Q: The target is the DNA mimic protein DMP19 C-terminal domain-containing protein from Deinococcus: MTDPTPEPSPIRDLSGPPLARLARQALRTWAAGEPQSGLLARLPDPERLAVMAWWMDGQVKNGSFVQWHVNGLSTHAPELAAYDAGKGPHADQVAELLRAVHAQLQAPAGPDVAALHALSRQYFDVSDLAVDELSAALAR

The starting binder is a nanobody, numbered sequentially: EVQLVESGGGLVQAGGSLGLSCSASGLTISNLGVGWYRQAPGKQREFVARILTSGGTYYADTVKGRFTISRDNAKNTVYLQMNSLKPEDTAVYYCSSFDFGDGRYWGQGTLVTVSS

Backbone model:
Amino acid sequence: MTDPTPEPSPIRDLSGPPLARLARQALRTWAAGEPQSGLLARLPDPERLAVMAWWMDGQVKNGSFVQWHVNGLSTHAPELAAYDAGKGPHADQVAELLRAVHAQLQAPAGPDVAALHALSRQYFDVSDLAVDELSAALAR
Amino acid sequence: EVQLVESGGGLVQAGGSLGLSCSASGLTISNLGVGWYRQAPGKQREFVARILTSGGTYYADTVKGRFTISRDNAKNTVYLQMNSLKPEDTAVYYCSSFDFGDGRYWGQGTLVTVSS
């Protein structure tokens, strides 16, 4: 008889954490040809924020905050910082990182790529636990 | 079907070396970021190393200078070379990657035990 003991592998199955599941559920409603901005404009806040957070996590883990920015997703940085704030100690760190990323993106000379890579390094330290904290907040 | 399979774990003396592999099927990891994580008994899971699509590598402070992540695109495999091992490196090591549409994938883990 299997005991549902919390462990990294079994908890992180192919369906992913609660944050990922909510994002994928919302993304099933995305119509062919619909621009990203149209989808995000019509989603309710819980689904929209989950989609934005999940996309950011994947983009940063794939190509750093630079990739997230180049793909046009970084405009959501202030709203994602607000979403993460107060959800747990690691989510609080992500909120601070997102505020720093946003400041880089607002610089008149454009973002400092080295700074974005350094912020990405810090994100990798905390991101997995922050996703768990966001997911726990969804469950209340 | 996507699978990530870690291998190379075992028992090693402090100061020794061990090489881990993460082989992927159903996913072409040469175009994706791949991360190594570890979890010791009674501790939170922690980040160890990541290699991005650009080839850029990142390390936790606790392993920097001792561990090296690399990728062999021909074998669809990512490696973690661990040198100068310490008892505090004892953990189950997991690799992780993702498919943007389906989420995150984790291997089943490989146990590394470093004896003093």
């Amino acid at each position: 008889m299997t005991d549902p003991t919390p462990e990294p592998s079994p908890i992180r199955d192919l369906s992913g954490p609660p944050l990922a599941r909510l994002a994928r559920q919302a993304l099933r409603t995305w119509a062919a040809g619909e621009p990203q901005s149209g989808l995000l404009a019509r989603l309710p806040d819980p689904e929209r924020l989950a989609v934005m957070a999940w996309w950011m996590d994947g983009q940063v883990k794939n190509g750093s905050f630079v990739q997230w920015h180049v793909n046009g997703l970084s405009t959501h940085a202030p709203e994602l910082a607000a979403y993460d704030a107060g959800k747990g100690p690691h989510a609080d760190q992500v909120a601070e990182l997102l505020r720093a990323v946003h400041a880089q993106l607002q610089a008149p000379a454009g973002p400092d790529v080295a700074a974005l890579h350094a912020l990405s390094r810090q994100y990798f330290d905390v991101s997995d636990l922050a996703v768990d904290e966001l997911s726990a907040a969804l469950a209340r | 079907e996507v699978q990530l399979v870690e291998s190379g774990g075992g028992l090693v003396q402090a100061g020794g070396s061990l090489g881990l592999s993460c082989s992927a099927s159903g996913l072409t990891i040469s175009n994706l970021g791949v991360g190594w994580y570890r979890q010791a008994p009674g501790k939170q899971r922690e980040f160890v190393a990541r290699i991005l699509t650009s080839g850029g590598t990142y390390y936790a402070d606790t392993v920097k200078g001792r561990f090296t992540i690399s990728r062999d695109n021909a074998k669809n495999t990512v490696y973690l070379q661990m040198n100068s091992l310490k008892p505090e490196d004892t953990a189950v090591y997991y690799c992780s990657s993702f498919d943007f549409g389906d989420g995150r994938y984790w291997g089943q883990g490989t146990l590394v035990t470093v004896s003093s």

A: All structures and effects of edits here are inferred from computer predictions, not measured.

Q: The first candidate edits the binder's CDR2: Thr53 to Ser and Tyr58 to Arg. Thr53 hydrogen-bonds to target Asn62, while Tyr58 hydrogen-bonds to target His117 and rests against Arg121 and Phe124. Do these edits disrupt the predicted association?

A: Yes, severely, and no reliable binding pose emerges. Arginine replaces an aromatic ring with a positive charge near target Arg121, a plausible cause, though the two edits are not separated.

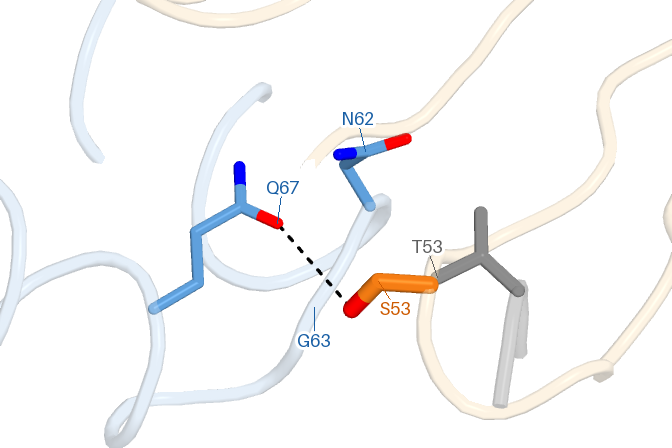
Thr53 to Ser near target Asn62, Gly63 and Gln67, with the old side chain gray, the new one orange and target residues blue. Dashes in these pictures mark polar contacts in a single prediction; the description keeps to bonds found in a majority of the models.

Q: Next come Leu52 to Ser, Tyr58 to Arg and, in CDR3, Gly103 to Ala. Leu52 lies against target Asn62, Gly63, Ser64 and Phe124; Gly103 grazes target Arg24 and Trp54. Is predicted binding worse than for the reference, our best design so far?

A: Yes, far worse, again without a dependable pose. Arg58 remains a suspect, and serine probably leaves Leu52's space underfilled.

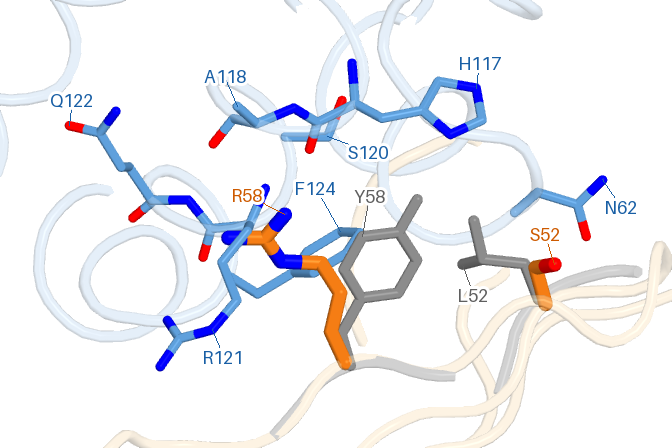
Leu52 to Ser and Tyr58 to Arg, overlaid on the reference pose near target Asn62, His117, Arg121 and Phe124.

Q: What about Gly56 to Ser, Tyr58 to Phe and Arg104 to Lys? Gly56 has no consistent contact. Arg104, in CDR3, touches target Trp54 and salt-bridges Asp57, close to Lys61. Is this candidate expected to bind worse?

A: No, better, and it becomes the reference. Phe58 packs against target His117, Arg121 and Phe124 without the hydrogen bond, suggesting that the ring is what matters. Lys104 bridges both target Asp57 and Asp128, a likely benefit. Ser56 brushes target His117, and the binder's Tyr105 now meets target Ile11. No single edit can be credited.

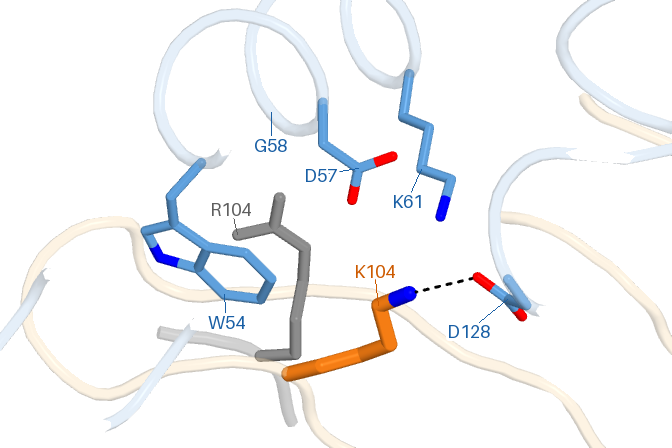
Arg104 to Lys among target Trp54, Asp57, Lys61 and Asp128.

Q: Now Phe58 to Ser, Phe98 to Tyr and Tyr105 to Met. Phe58 and Tyr105 have the contacts just described, and Phe98, in CDR3, sits against target Gly58, Lys61 and Asn62. Is the predicted binding stronger or weaker?

A: Much weaker, with a different pose. Ser58 and Met105 make no lasting contact, and Tyr98 keeps target Gly58 and Asn62 but loses Lys61. Removing the ring at binder position 58 probably costs important packing.

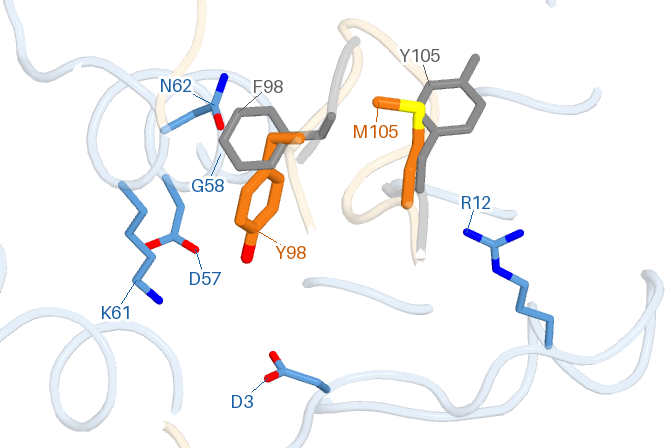
Phe98 to Tyr and Tyr105 to Met near target Arg12, Gly58 and Asn62, with the reference overlaid on the candidate's pose.

Q: Take Leu32 to Gly, Leu52 to Gly and Tyr105 to Gln. Leu32, in CDR1, skims target Asn62; Leu52 covers target Asn62 through Ser64; Tyr105 touches target Ile11. Is the modelled association disrupted?

A: Yes, badly, leaving no credible pose. Two glycines remove hydrophobic bulk and may loosen the loops facing target Asn62.

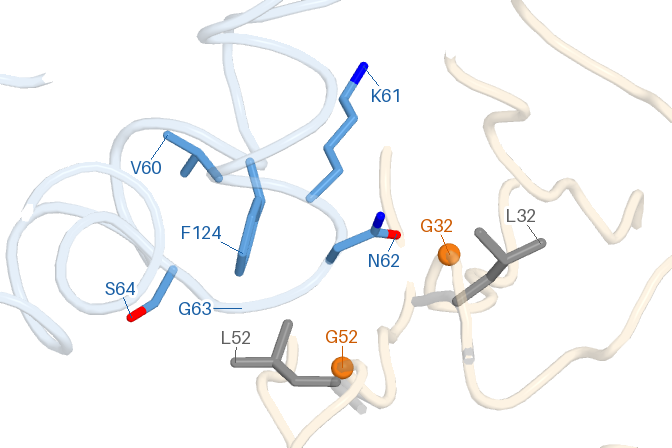
Leu52 to Gly and Leu32 to Gly, overlaid on the reference pose near target Asn62, Gly63 and Ser64.

Q: Another candidate has Ser54 to Asp and Phe100 to Ile. Ser54, in CDR2, makes no regular contact, while Phe100, in CDR3, leans on target Gly58 and Asn62. Is it predicted to be worse at binding?

A: No, it's better, and both edits enter the reference. Asp54 still has no regular partner. Ile100 packs on target Gly58 and Gln59 and forms a backbone hydrogen bond to Trp54. The binder's Phe98 trades packing on target Lys61 and Asn62 for Trp54 and Asp57, adding a backbone hydrogen bond to Asn62, while Tyr105 leaves target Ile11. The smaller isoleucine may let CDR3 settle against this helix, although its effect is not isolated.

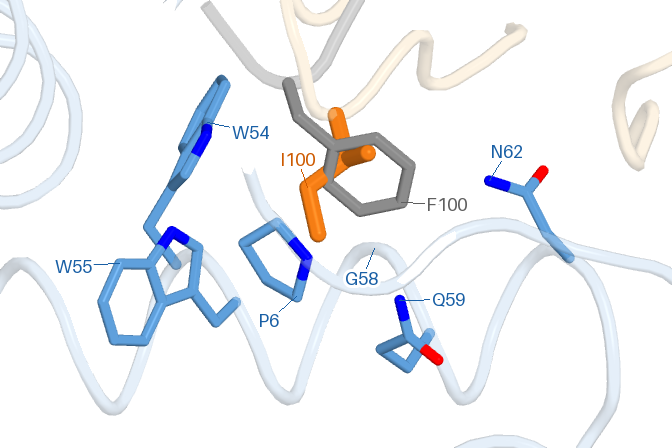
Phe100 to Ile beside target Trp54, Gly58, Gln59 and Asn62.

Q: Consider Arg50 to Ala, Ile100 to Leu and Gly103 to Lys. Arg50, in CDR2, hydrogen-bonds to the backbone of target Lys61 and packs against it and Phe124. Ile100 holds its new site, and Gly103 grazes target Asp13 and Trp54. Is this expected to bind worse?

A: Yes, far worse, and no pose is trustworthy. Arg50's bond and packing may outweigh its repulsion from target Lys61, but either CDR3 edit could also be responsible.

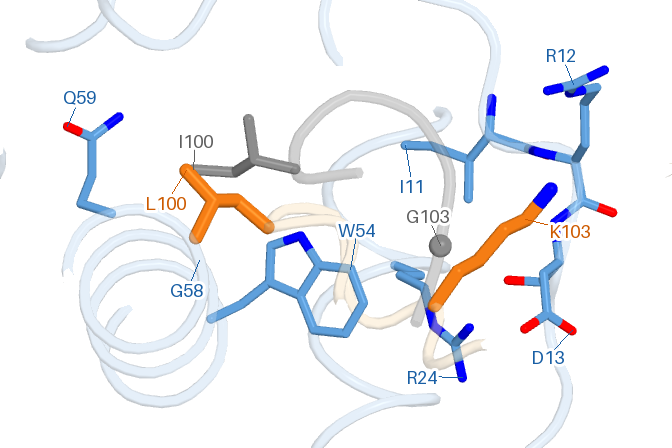
Ile100 to Leu and Gly103 to Lys, overlaid on the reference pose near target Asp13, Trp54, Gly58 and Gln59.

Q: How about Thr53 to Val, Asp102 to Phe and Gly103 to Arg? Thr53 bonds to and packs on target Asn62, Asp102 has a salt bridge and hydrogen bond with target Arg12, and Gly103 has only glancing contacts. Stronger or weaker in the prediction?

A: Much weaker, and the pose moves. Val53, lacking a hydroxyl, keeps only the backbone-to-backbone bond. Phe102 reaches target Trp54 and Trp55 instead of Arg12, and Arg103 lands near target Arg24. The binder's Ile100 also loses target Trp54 and Gly58. Trading a salt bridge for a like-charge encounter probably hurts.

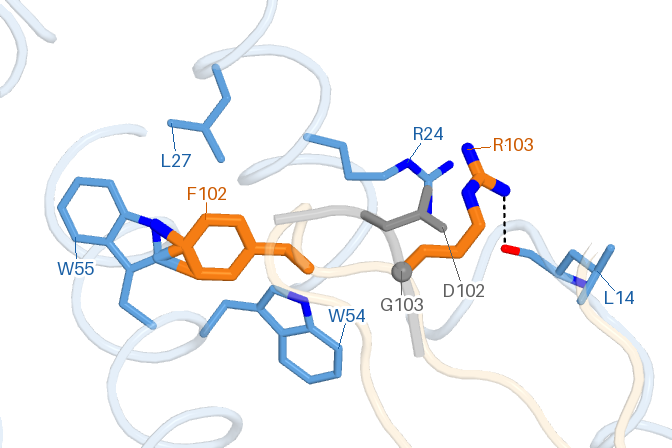
Asp102 to Phe and Gly103 to Arg near target Arg24, Trp54 and Trp55, with the reference overlaid on the candidate's pose.

Q: Next are Thr53 to Ser, Phe98 to Lys and Gly101 to Glu. Thr53 holds target Asn62, Phe98 lies on target Trp54, Asp57 and Gly58, and Gly101 has a backbone hydrogen bond to target Ser9. Do they disrupt the predicted association?

A: Yes. Ser53 preserves both hydrogen bonds, but Glu101 loses target Ser9 and only brushes Arg24. Lys98 keeps the packing and salt-bridges target Asp57, while the binder's Lys104 loses that same bridge and Ile100 loses target Trp54 and Gln59. The new charge pair seems to replace an existing one rather than add to it.

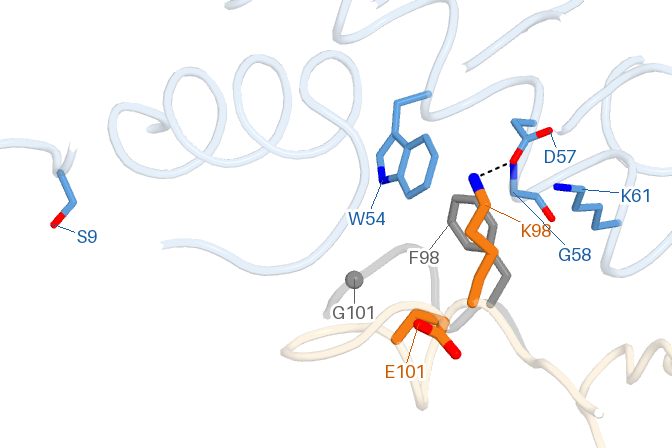
Phe98 to Lys and Gly101 to Glu near target Ser9, Trp54 and Asp57.

Q: Then Phe58 to Tyr, Gly101 to Glu and Lys104 to Asp. Phe58 contacts target His117, Arg121 and Phe124, Gly101 bonds to target Ser9, and Lys104 bridges target Asp57 and Asp128. Is predicted binding worse than the reference's?

A: Yes, far worse, with a shifted pose. Tyr58 keeps the packing and regains its bond to target His117, while Glu101 again only skims target Arg24. Asp104 is the likeliest problem, since it gives up both salt bridges and puts a negative charge beside target Asp57.

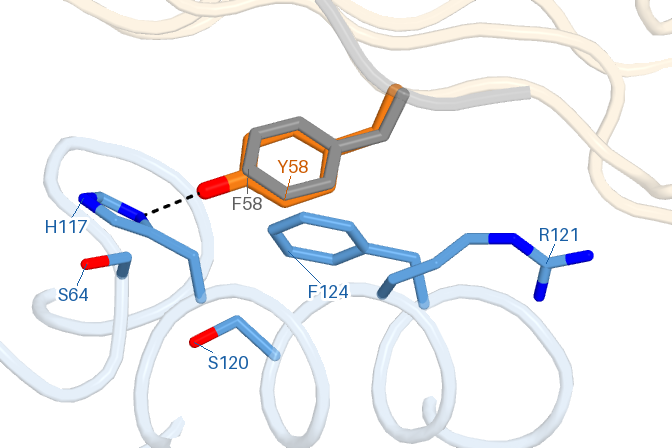
Phe58 to Tyr against target His117, Arg121 and Phe124.

Q: What of Leu52 to Ser with Phe98 to His? Leu52 covers target Asn62 through Ser64, and Phe98 has its helix packing and backbone bond to target Asn62. Is this expected to bind worse?

A: Yes, much worse. Ser52 hardly reaches that loop. His98 keeps the packing and adds target Lys61 but loses the Asn62 bond. The binder's Ile100 and Lys104 lose their bonds to target Trp54 and Asp57, respectively. Both sites may prefer larger, less polar side chains.

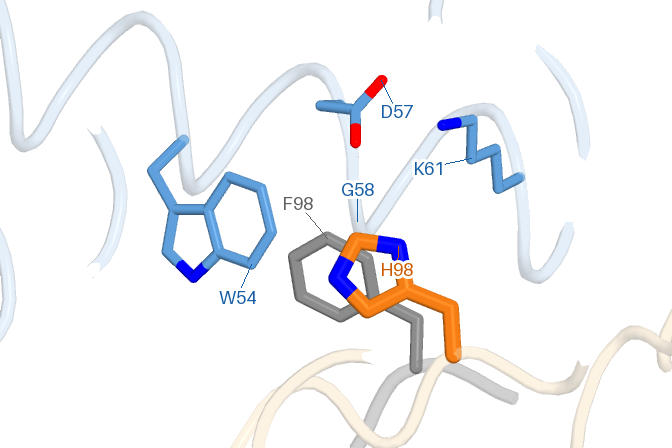
Phe98 to His beside target Trp54, Asp57, Gly58 and Lys61.

Q: Now Gly33 to Tyr, in CDR1, and Phe98 to Val. Both original residues make backbone hydrogen bonds to target Asn62, and Phe98 also lies along the helix. Is predicted binding stronger or weaker?

A: Far weaker, with no convincing pose. Tyrosine may not fit where the backbone comes so close to the target, and valine may be too short to replace the ring.

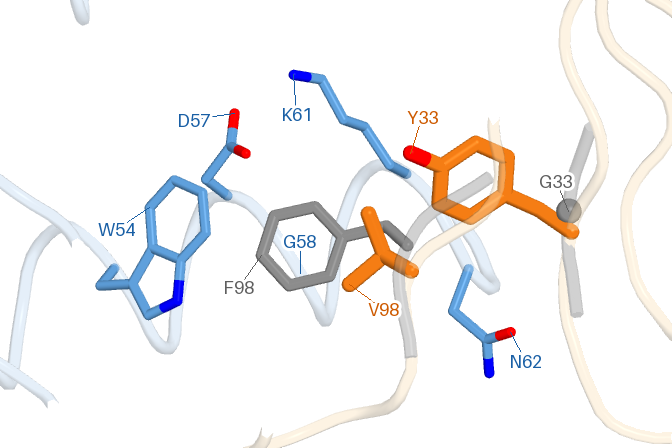
Phe98 to Val and Gly33 to Tyr near target Trp54, Gly58 and Asn62.

Q: Take Tyr59 to Gln and Ile100 to Asn. Tyr59, in CDR2, has a backbone hydrogen bond to target Arg121; Ile100 engages target Trp54, Gly58 and Gln59. Is the modelled association disrupted?

A: Yes. Gln59 retains the bond, but Asn100 has no persistent contact. The binder's Lys104 loses target Asp57, although Asp102 gains a backbone bond to target Arg24. Polar asparagine probably cannot reproduce isoleucine's packing.

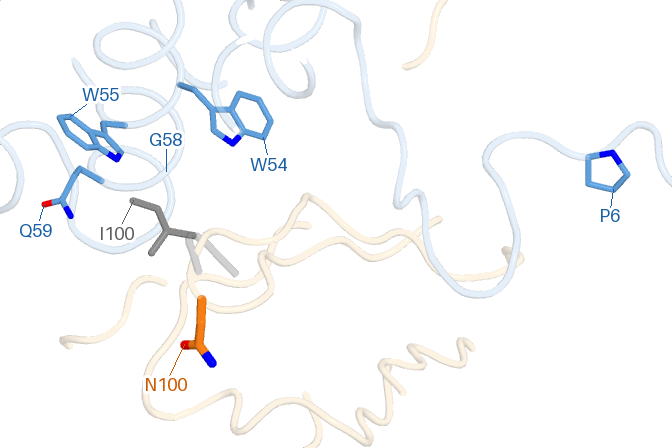
Ile100 to Asn near target Trp54, Gly58 and Gln59.

Q: Another candidate has Gly26 to Asn, Tyr59 to Phe and Phe98 to Tyr. Gly26, in CDR1, and Tyr59 make backbone hydrogen bonds to target Arg12 and Arg121, respectively; Phe98 contacts target Trp54, Asp57, Gly58 and Asn62. Is it predicted to be worse at binding?

A: Yes, worse. Asn26 and Phe59 both lose their bonds. Tyr98 keeps the packing, adds target Lys61 and bonds to the Trp54 backbone instead of Asn62. The binder's Ile100 loses target Gln59, and Lys104 loses target Asp57. The new bond apparently does not offset these losses.

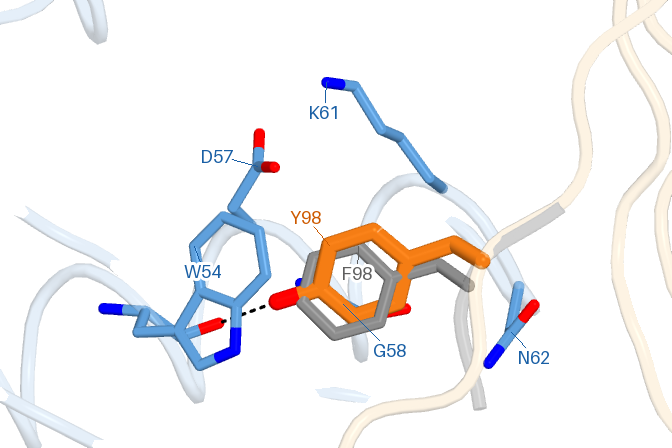
Phe98 to Tyr among target Trp54, Asp57, Gly58, Lys61 and Asn62.

Q: Consider Gly26 to Ala, Phe58 to Trp and Tyr59 to His. Gly26 bonds to target Arg12, Phe58 packs on target His117, Arg121 and Phe124, and Tyr59 bonds to that Arg121. Is this expected to bind worse?

A: Yes, far worse, and no reliable pose remains. Tryptophan may be too large, or binder position 26 may need glycine's flexibility, but there are no contacts to settle it.

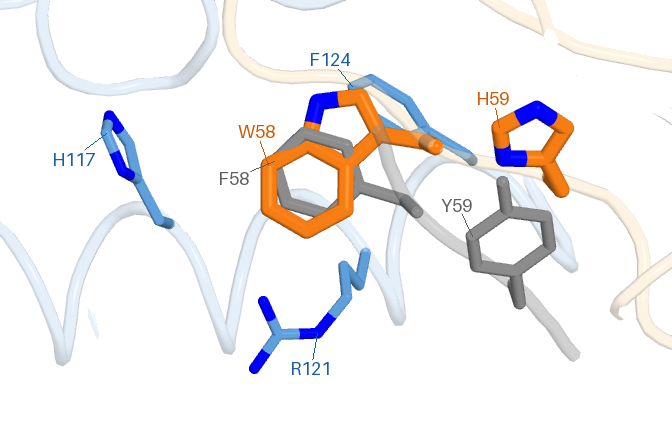
Phe58 to Trp and Tyr59 to His near target His117, Arg121 and Phe124.

Q: Which design is best overall?

A: The one carrying Ser54 to Asp, Gly56 to Ser, Tyr58 to Phe, Phe100 to Ile and Arg104 to Lys. It is predicted to bind far better than the start, with a confidently modelled interface: EVQLVESGGGLVQAGGSLGLSCSASGLTISNLGVGWYRQAPGKQREFVARILTDGSTFYADTVKGRFTISRDNAKNTVYLQMNSLKPEDTAVYYCSSFDIGDGKYWGQGTLVTVSS

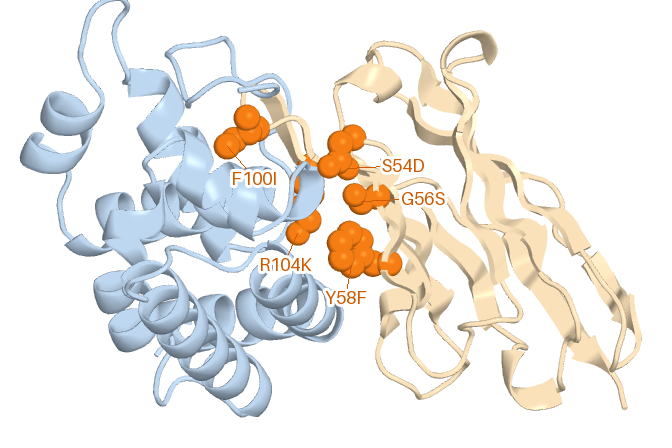
The final complex, with the target pale blue, the binder pale orange and the changed side chains as orange spheres.

Q: What does this target want from a binder?

A: Every candidate combines edits, so individual preferences are inferences. The predictions favor hydrophobic packing along the target helix from Trp54 to Asn62, supplied by the binder's Phe98 and Ile100. Around target Lys61 to Ser64, they favor the binder's Gly33, Arg50, Leu52 and Thr53, combining hydrogen bonds with packing. The target's His117, Arg121 and Phe124 suit a six-membered aromatic ring at binder position 58, with phenylalanine in the best design.

They also favor matched charges: binder Lys104 with target Asp57 and Asp128, binder Asp102 with target Arg12, and framework Asp61 with target Arg121. In the binder, the changes to avoid are shrinking Leu52, replacing the ring at 58 with a small or positive side chain, making 98 or 100 polar, putting an acid at 104, and adding bulk at glycines 26, 33, 101 or 103.